# Side-chain substitutions in a minibinder for 3-deoxy-manno-octulosonate cytidylyltransferase

The target is bacterial 3-deoxy-manno-octulosonate cytidylyltransferase: MINKNINKKNIVCIIPARLKSTRFPEKILTNLAGKPLLQWAWDAANKTTLFKEIYFAIDSEKTAKLIDSFGGKYIFTSESCQSGTDRLVEIIHSGKVEADIWVNWQGDEPFITPNMLHSLLETCDHEQADMWTLKKRILLPEQISSPNIAKVVTDSNGYALYFSRSTIPYYRDKDENIEQVYYKHVGIYAYTANALRKIAQLGKCYLEDAEKLEQLRLLYYGFKIKLNETDQEVIGIDTPQDLARAQEYAKQLI

The starting design was a 66-residue minibinder: SKKEKNKDNIENLLMEIAFALVMLSEAKKAVKESGDGDEELIEEIEQIKKILKELKKILKEIKKNF

A model of the two together, with the target as the first chain:
Amino acid sequence: MINKNINKKNIVCIIPARLKSTRFPEKILTNLAGKPLLQWAWDAANKTTLFKEIYFAIDSEKTAKLIDSFGGKYIFTSESCQSGTDRLVEIIHSGKVEADIWVNWQGDEPFITPNMLHSLLETCDHEQADMWTLKKRILLPEQISSPNIAKVVTDSNGYALYFSRSTIPYYRDKDENIEQVYYKHVGIYAYTANALRKIAQLGKCYLEDAEKLEQLRLLYYGFKIKLNETDQEVIGIDTPQDLARAQEYAKQLI
Amino acid sequence: SKKEKNKDNIENLLMEIAFALVMLSEAKKAVKESGDGDEELIEEIEQIKKILKELKKILKEIKKNF
Repeated sequence: MINKNINKKNIVCIIPARLKSTRFPEKILTNLAGKPLLQWAWDAANKTTLFKEIYFAIDSEKTAKLIDSFGGKYIFTSESCQSGTDRLVEIIHSGKVEADIWVNWQGDEPFITPNMLHSLLETCDHEQADMWTLKKRILLPEQISSPNIAKVVTDSNGYALYFSRSTIPYYRDKDENIEQVYYKHVGIYAYTANALRKIAQLGKCYLEDAEKLEQLRLLYYGFKIKLNETDQEVIGIDTPQDLARAQEYAKQLI
Repeated sequence: SKKEKNKDNIENLLMEIAFALVMLSEAKKAVKESGDGDEELIEEIEQIKKILKELKKILKEIKKNF
């Protein structure tokens, strides 16, 4: 159905950044090593030449003022959006931004690298996928069973079969001669414009609600999600402990 | 471009070193909190951190020349 030519695609990066956060009040307004969390993401996004345009998708004037302070660009989206993906859907339907490929860069993922972005997008012109995301081989044993980390399994062509906070796959036989391999999901996404427009038509998904993983709604409704691989470790910010680790990580980068 | 790829590779290395340094600091803390205070292991962790910090310094200098 969709035919793509890498030399003719334009790519937009949208960084959703809603103000309200139940677990971490106003998380997106915090600083990492003296620099705004959102500026870290903005600077990282601008380190690559992959994006024609970069915008924050926000819902508060407070956030807009912060973004103005470092010269970023933003588009207001409804406070009623339930997810970062919903904010991208609102923007594409508004007609304010047009692009072939839409990258969803979560505002609480300030440490995405240029190499990860190249990996994310390397198959976007040659695959018949609705969307792309990243997986990373888990090297730290404690991550295998962590409920804060989504594990992913794919078919032989790298398309997602399932995501879970539980450990997947289950290795029934504990044969020491068989390597047990687990992959974690790295939560940066790219969508075709067509796929993104269809997301608004999707209903509820009990798996998304059970796991609290928004990508399950897309998988549940038959979207083809291609997993490309990265070898880069990432630090996301969901909890106060994550913030403390991110502060130390940011200090090492300056 | 070729310069752009080299700059991206150095950025990735710096971020991986930063991650390793954070992980080594957490490992050192866990060893101390176990109550066993394995001084030899702590010393080895610090030596590895020192090497990584020197590599980071070199890579940052290379990056400045882009």

The site included the target's Lys47, a stretch from Phe111 to His118, a loop carrying Gln232, Glu233 and Ile235, and the C-terminal helix bearing Arg245, Glu248, Tyr249, Gln252 and Leu253. The binder laid its first helix across this surface, while its second reached the end of the target chain.

All structures and binding outcomes here were computed, and none was measured. Each round modified the best design so far, called the reference, and was compared with it.

## Round 1: aspartate 8 to arginine, lysine 60 to glutamate

The predicted verdict on aspartate 8 to arginine with lysine 60 to glutamate was weaker binding. In the binder's first helix, Asp8 had rested against the target's Pro114 and hydrogen-bonded to His118. In the second, Lys60 had hydrogen-bonded to the backbone of the target's Ile254.

The variant could not be placed reliably. Either charge reversal might have broken a hydrogen bond, but their effects could not be separated. Neither was kept.

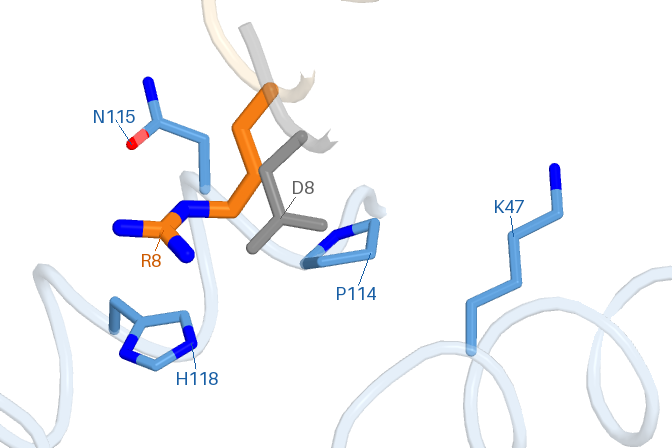
Aspartate 8 to arginine near the target's Lys47, Pro114, Asn115 and His118, with the old side chain gray, the new one orange and target residues blue. Each close-up shows one of several predicted models, with close polar atoms joined by dashes; the discussion ignores those that don't recur across predictions.

## Round 2: alanine 18 to serine

For the alanine 18 to serine variant, predicted affinity declined sharply. The binder's Ala18, midway along the first helix, had nestled against the target's Tyr249, Gln252 and Leu253. Serine yielded no dependable pose, perhaps because this largely nonpolar spot is a poor home for a polar group. Alanine stayed.

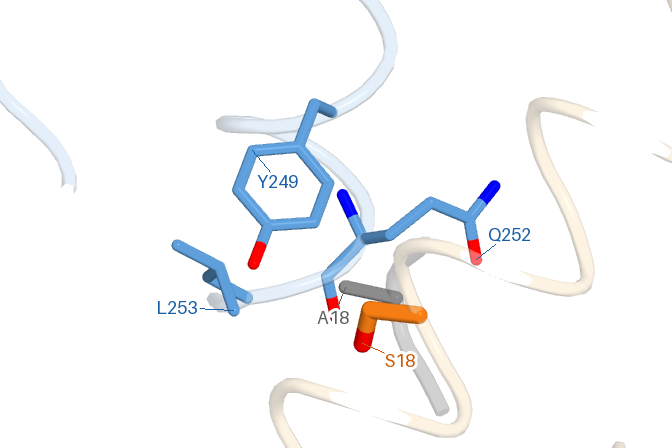
Alanine 18 to serine beside the target's Tyr249, Gln252 and Leu253.

## Round 3: valine 22 to isoleucine

Carrying valine 22 to isoleucine, the modelled complex appeared less stable than the reference. One turn beyond Ala18, the binder's Val22 had fitted against the target's Arg245, Glu248 and Tyr249. Isoleucine is only one carbon larger, which suggests a close fit with little spare room, although the variant's pose was too uncertain to show a clash. Valine was retained.

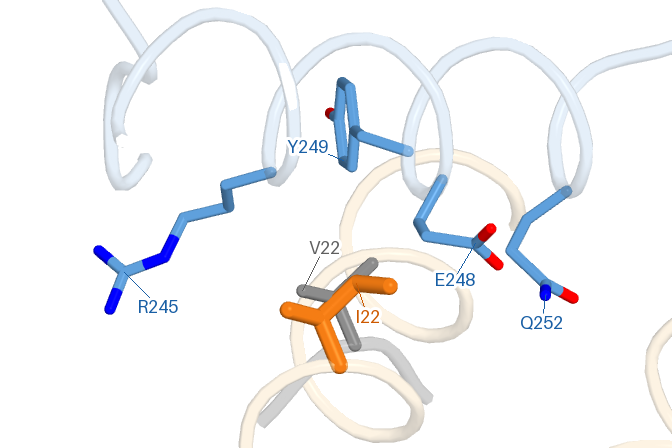
Valine 22 to isoleucine among the target's Arg245, Glu248, Tyr249 and Gln252.

## Round 4: glutamate 11 to isoleucine, methionine 15 to histidine

With glutamate 11 to isoleucine and methionine 15 to histidine, predicted binding improved greatly. Both positions lie in the binder's first helix. Glu11 had formed a salt bridge with the target's Lys47, whereas Ile11 leaned on Pro114, whose nonpolar ring suits a hydrocarbon side chain.

His15 preserved methionine's packing against the target's Phe111, Thr113, Tyr249 and Leu253, along with a backbone hydrogen bond to Tyr249. It also added a hydrogen bond to that tyrosine, plausibly because its ring can both fill space and serve as a polar partner. Neither substitution was tested alone, so the gain belonged to the pair, which became part of the new reference.

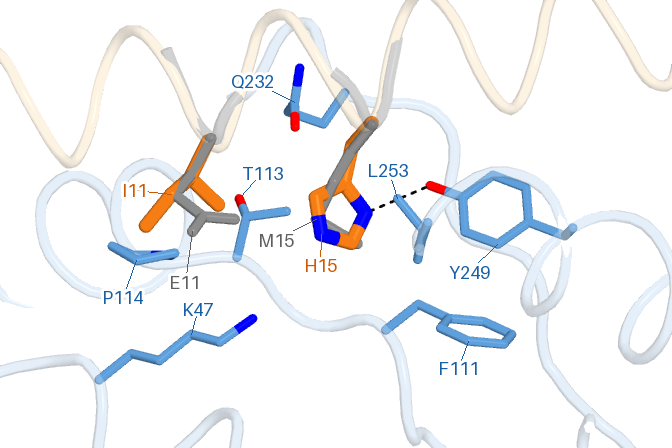
Glutamate 11 to isoleucine and methionine 15 to histidine, with the target's Lys47, Phe111, Thr113, Pro114, Gln232, Tyr249 and Leu253.

## Round 5: asparagine 9 to aspartate

The computed verdict on asparagine 9 to aspartate was improved binding. Early in the binder's first helix, Asn9 had made no lasting target contact, but Asp9 hydrogen-bonded to the target's Asn115. A carboxylate is a strong acceptor for an amide's hydrogens, which may explain the gain. Asp9 was carried forward.

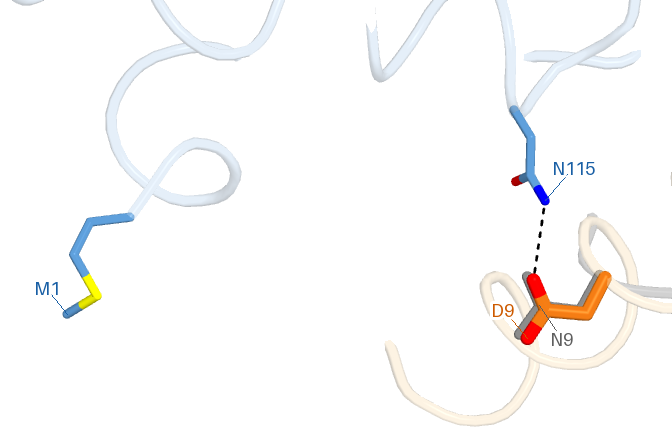
Asparagine 9 to aspartate near the target's Met1 and Asn115.

## Round 6: asparagine 12 to serine

For the asparagine 12 to serine variant, predicted affinity improved. The binder's Asn12 had hydrogen-bonded to the target's Thr113 in the starting design, but by now only grazed Thr113, Asn115 and Gln232.

Ser12 hydrogen-bonded to Asn115, and the binder's neighboring Ile11 gained packing against Thr113. The shorter side chain may have let the helix settle more snugly. Ser12 joined the reference.

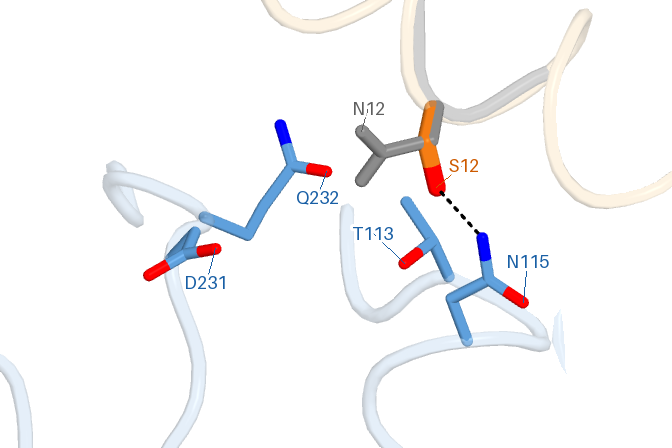
Asparagine 12 to serine with the target's Thr113, Asn115, Asp231 and Gln232.

## Round 7: valine 22 to glycine

Carrying valine 22 to glycine, the modelled complex appeared far less stable than the reference. Glycine lost valine's contacts with the target's Arg245, Glu248 and Tyr249, and a new contact between the binder's Met23 and the target's Leu140 did not compensate.

Removing the side chain probably left a gap and may have loosened the helix. Taken with isoleucine, this suggested that valine was close to the size this spot accommodates, and it stayed.

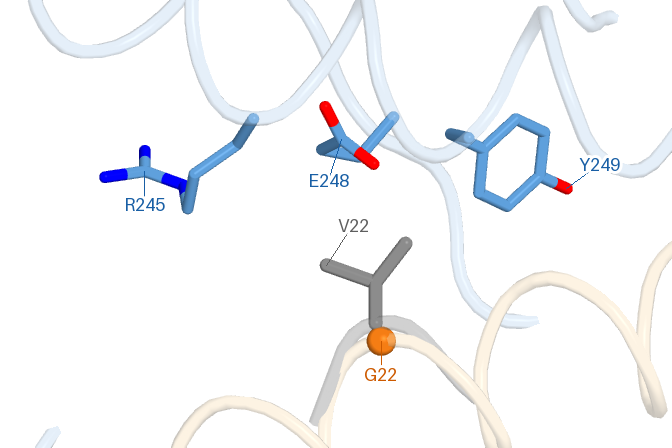
Valine 22 to glycine beside the target's Arg245, Glu248 and Tyr249.

## Round 8: glutamate 16 to lysine

With glutamate 16 to lysine, predicted binding held steady. Glu16, in the binder's first helix, only brushed the target's Gln232, while Lys16 formed a salt bridge with Asp231. The new contact brought no evident benefit, possibly because water competes well for charges at an interface's edge. The reference kept Glu16.

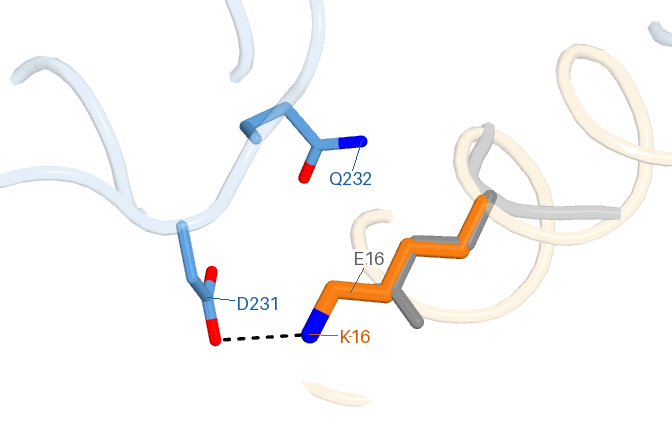
Glutamate 16 to lysine near the target's Asp231 and Gln232.

## Round 9: lysine 64 to alanine

The verdict on lysine 64 to alanine was little change in predicted binding. Near the end of the binder's second helix, neither side chain engaged the target consistently, so there was presumably little to lose. The substitution was not adopted.

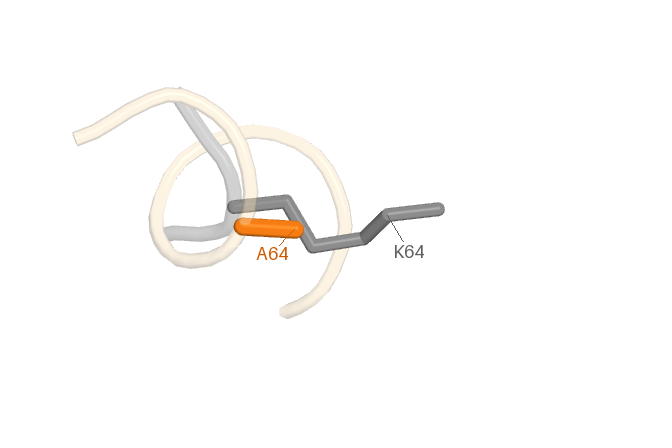
Lysine 64 to alanine, with no target residue close enough to draw.

## Round 10: glutamate 16 to lysine, isoleucine 48 to threonine

For the variant combining glutamate 16 to lysine with isoleucine 48 to threonine, expected affinity held steady. The binder's Lys16 again replaced a glancing contact with the target's Gln232 with a salt bridge to Asp231. Position 48, in the second helix, had no persistent target contact as either residue. Since Lys16 alone had been neutral, threonine seemed to add little. Neither was kept.

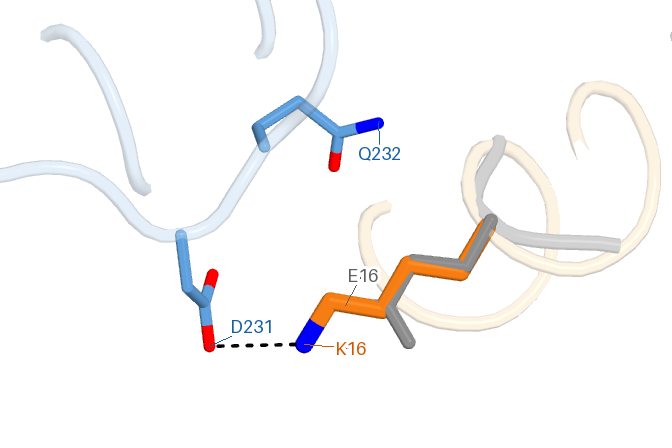
Glutamate 16 to lysine alongside the target's Asp231 and Gln232.

## Round 11: glutamate 4 to glutamine

Carrying glutamate 4 to glutamine, the modelled complex appeared about as stable as the reference. Near the binder's N-terminus, Glu4 had skimmed the target's Thr49, and Gln4 touched Lys47 just as lightly. Charge seemed to matter little at this fringe, and Glu4 remained.

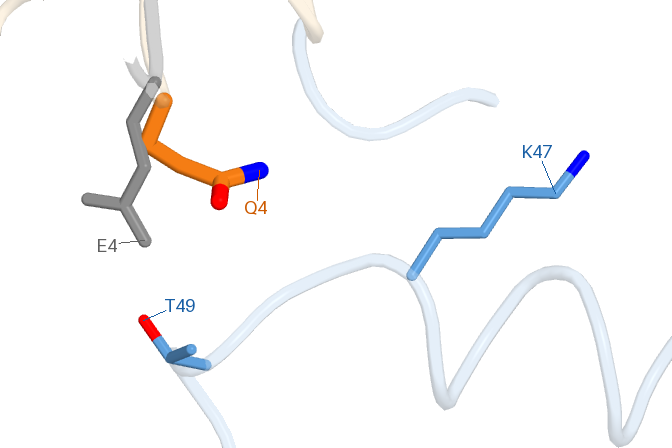
Glutamate 4 to glutamine near the target's Lys47 and Thr49.

## Round 12: alanine 18 to lysine

With alanine 18 to lysine, predicted binding weakened greatly. The binder's alanine had tucked against the target's Tyr249, Gln252 and Leu253, but lysine gave no trustworthy pose. A long, charged side chain probably could not fit there. Since the small but polar serine had also fared badly, the position appeared to need both compactness and nonpolar character. Ala18 stayed.

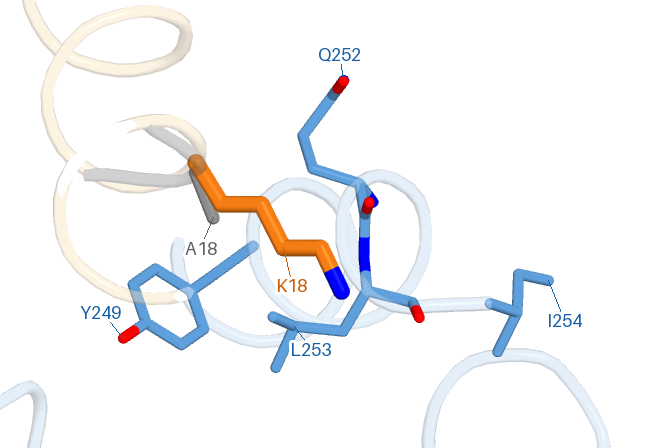
Alanine 18 to lysine, laid onto the earlier design's pose, with the target's Tyr249, Gln252, Leu253 and Ile254.

## Round 13: lysine 50 to alanine

The computed verdict on lysine 50 to alanine was essentially unchanged binding. This position in the binder's second helix had no regular target contact before or after, and helix-friendly alanine probably preserved the fold. Lys50 was retained.

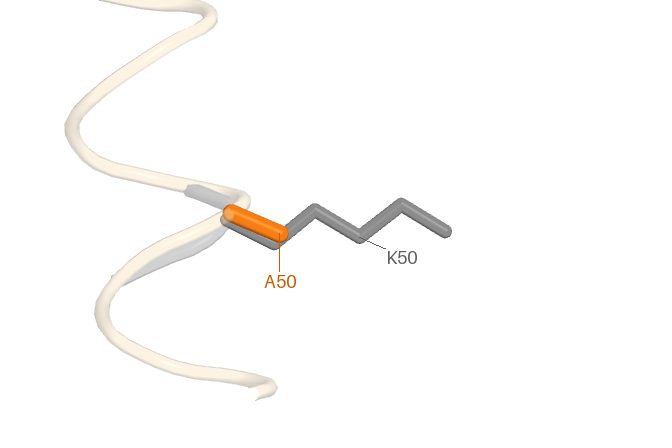
Lysine 50 to alanine, with no target residue near enough to show.

## Round 14: serine 25 to glycine, glutamate 39 to glutamine

For the variant with serine 25 to glycine and glutamate 39 to glutamine, predicted affinity held steady. The positions lie in the binder's first and second helices respectively, and neither held a target contact in either form. Unlike at position 22, glycine here removed no packing against the target, which may be why it was tolerated. The pair was set aside.

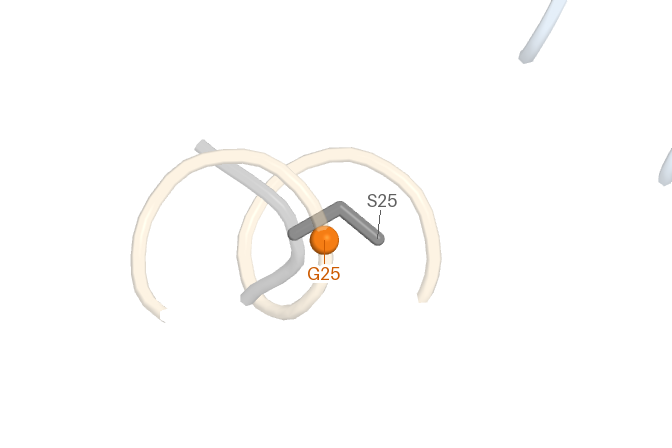
Serine 25 to glycine, with no target residue within drawing range.

## Round 15: phenylalanine 19 to tyrosine

Carrying phenylalanine 19 to tyrosine, the modelled complex appeared about as stable as the reference. From the binder's first helix, Phe19 lay against the target's Glu233, Ile235 and Tyr249. Tyrosine kept those partners, and its hydroxyl gained no hydrogen bond to the target, so the ring was probably doing the same job. Phe19 stayed.

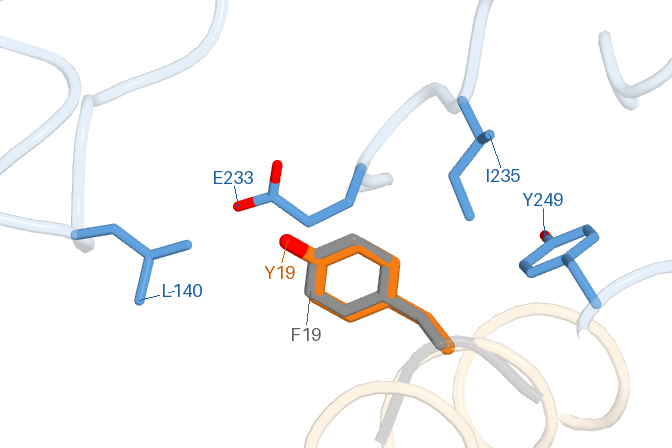
Phenylalanine 19 to tyrosine among the target's Leu140, Glu233, Ile235 and Tyr249.

## Round 16: phenylalanine 19 to leucine

With phenylalanine 19 to leucine, predicted binding held steady. Leucine also covered the target's Glu233, Ile235 and Tyr249, while the binder's Glu26 picked up packing against Arg245. The patch apparently accepted hydrophobic bulk with or without a ring. The reference was unchanged.

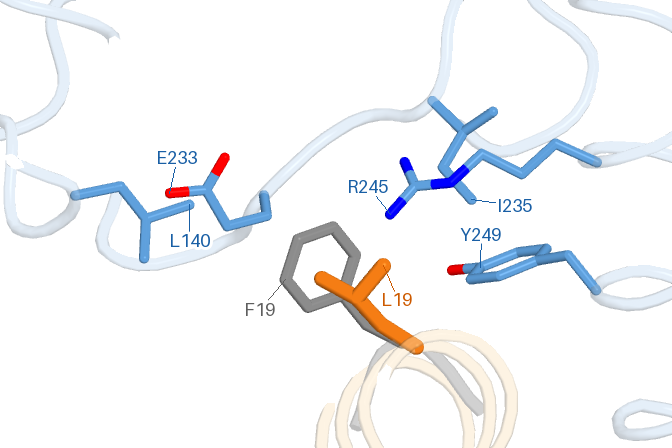
Phenylalanine 19 to leucine with the target's Leu140, Glu233, Ile235, Arg245 and Tyr249.

## Round 17: aspartate 8 to proline, phenylalanine 19 to leucine

The predicted verdict on aspartate 8 to proline with phenylalanine 19 to leucine was weaker binding. The binder's Leu19 made the same contacts as in the previous round, and Glu26 again packed against the target's Arg245.

Pro8, however, lost aspartate's contact with the target's Pro114, its hydrogen bond to His118 and a backbone hydrogen bond to Asn115. The binder's Ser12 also lost its bond to Asn115, and its Lys63 came near the target's like-charged Lys47.

Because leucine alone had been neutral, proline was the likely cause. It lacks a polar side chain and can distort a helix, which may have unsettled the nearby hydrogen bonds. Neither substitution was kept.

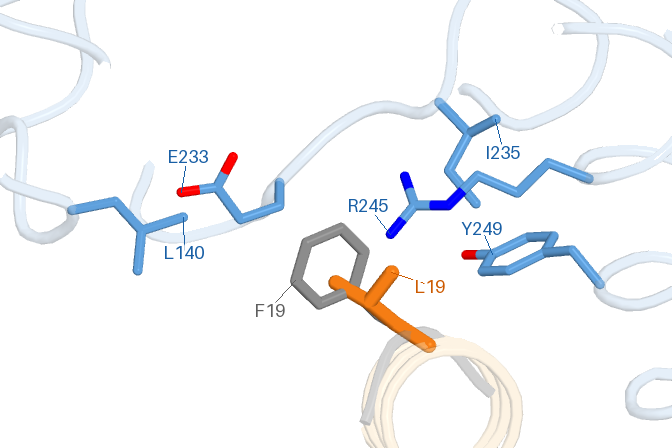
Phenylalanine 19 to leucine beside the target's Leu140, Glu233, Ile235, Arg245 and Tyr249.

## The resulting design

The best design overall came from round 6: SKKEKNKDDIISLLHEIAFALVMLSEAKKAVKESGDGDEELIEEIEQIKKILKELKKILKEIKKNF

It carried Asp9, Ile11, Ser12 and His15, all in the first helix. Its interface was modelled with confidence, and it was predicted to bind far better than the starting design.

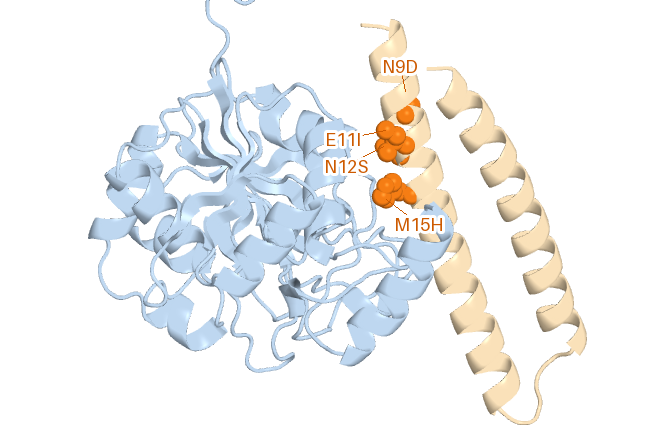
The whole final complex, with the target pale blue, the binder pale orange and side chains that differ from the start as orange spheres.

## What this target wants from a binder

The predictions favor a helix fitted closely against the target's C-terminal helix, with small, nonpolar alanine at binder position 18 and valine at 22. Position 19 can cover the target's Ile235 and Tyr249 with phenylalanine, tyrosine or leucine.

Earlier in the binder's helix, they favor Ile11 and His15 as a pair, with isoleucine against the target's Thr113 and Pro114 and histidine both packing and hydrogen-bonding at Tyr249. Short polar side chains suit the target's Asn115 and His118, which the binder's Asp8, Asp9 and Ser12 engaged between them.

Around these, the binder's Leu21 and Lys56 met the target's Gln252, Met23 and Glu26 met Arg245, and Lys60 reached the backbone of Ile254. None was varied alone, so their individual worth is unknown.

The predictions argue against polar or long side chains at binder position 18, enlarging or removing the side chain at 22, proline at 8, and reversing the charges at 8 and 60 together. They show little reward for a salt bridge from position 16 or for the substitutions tried at the fringe and away from the target.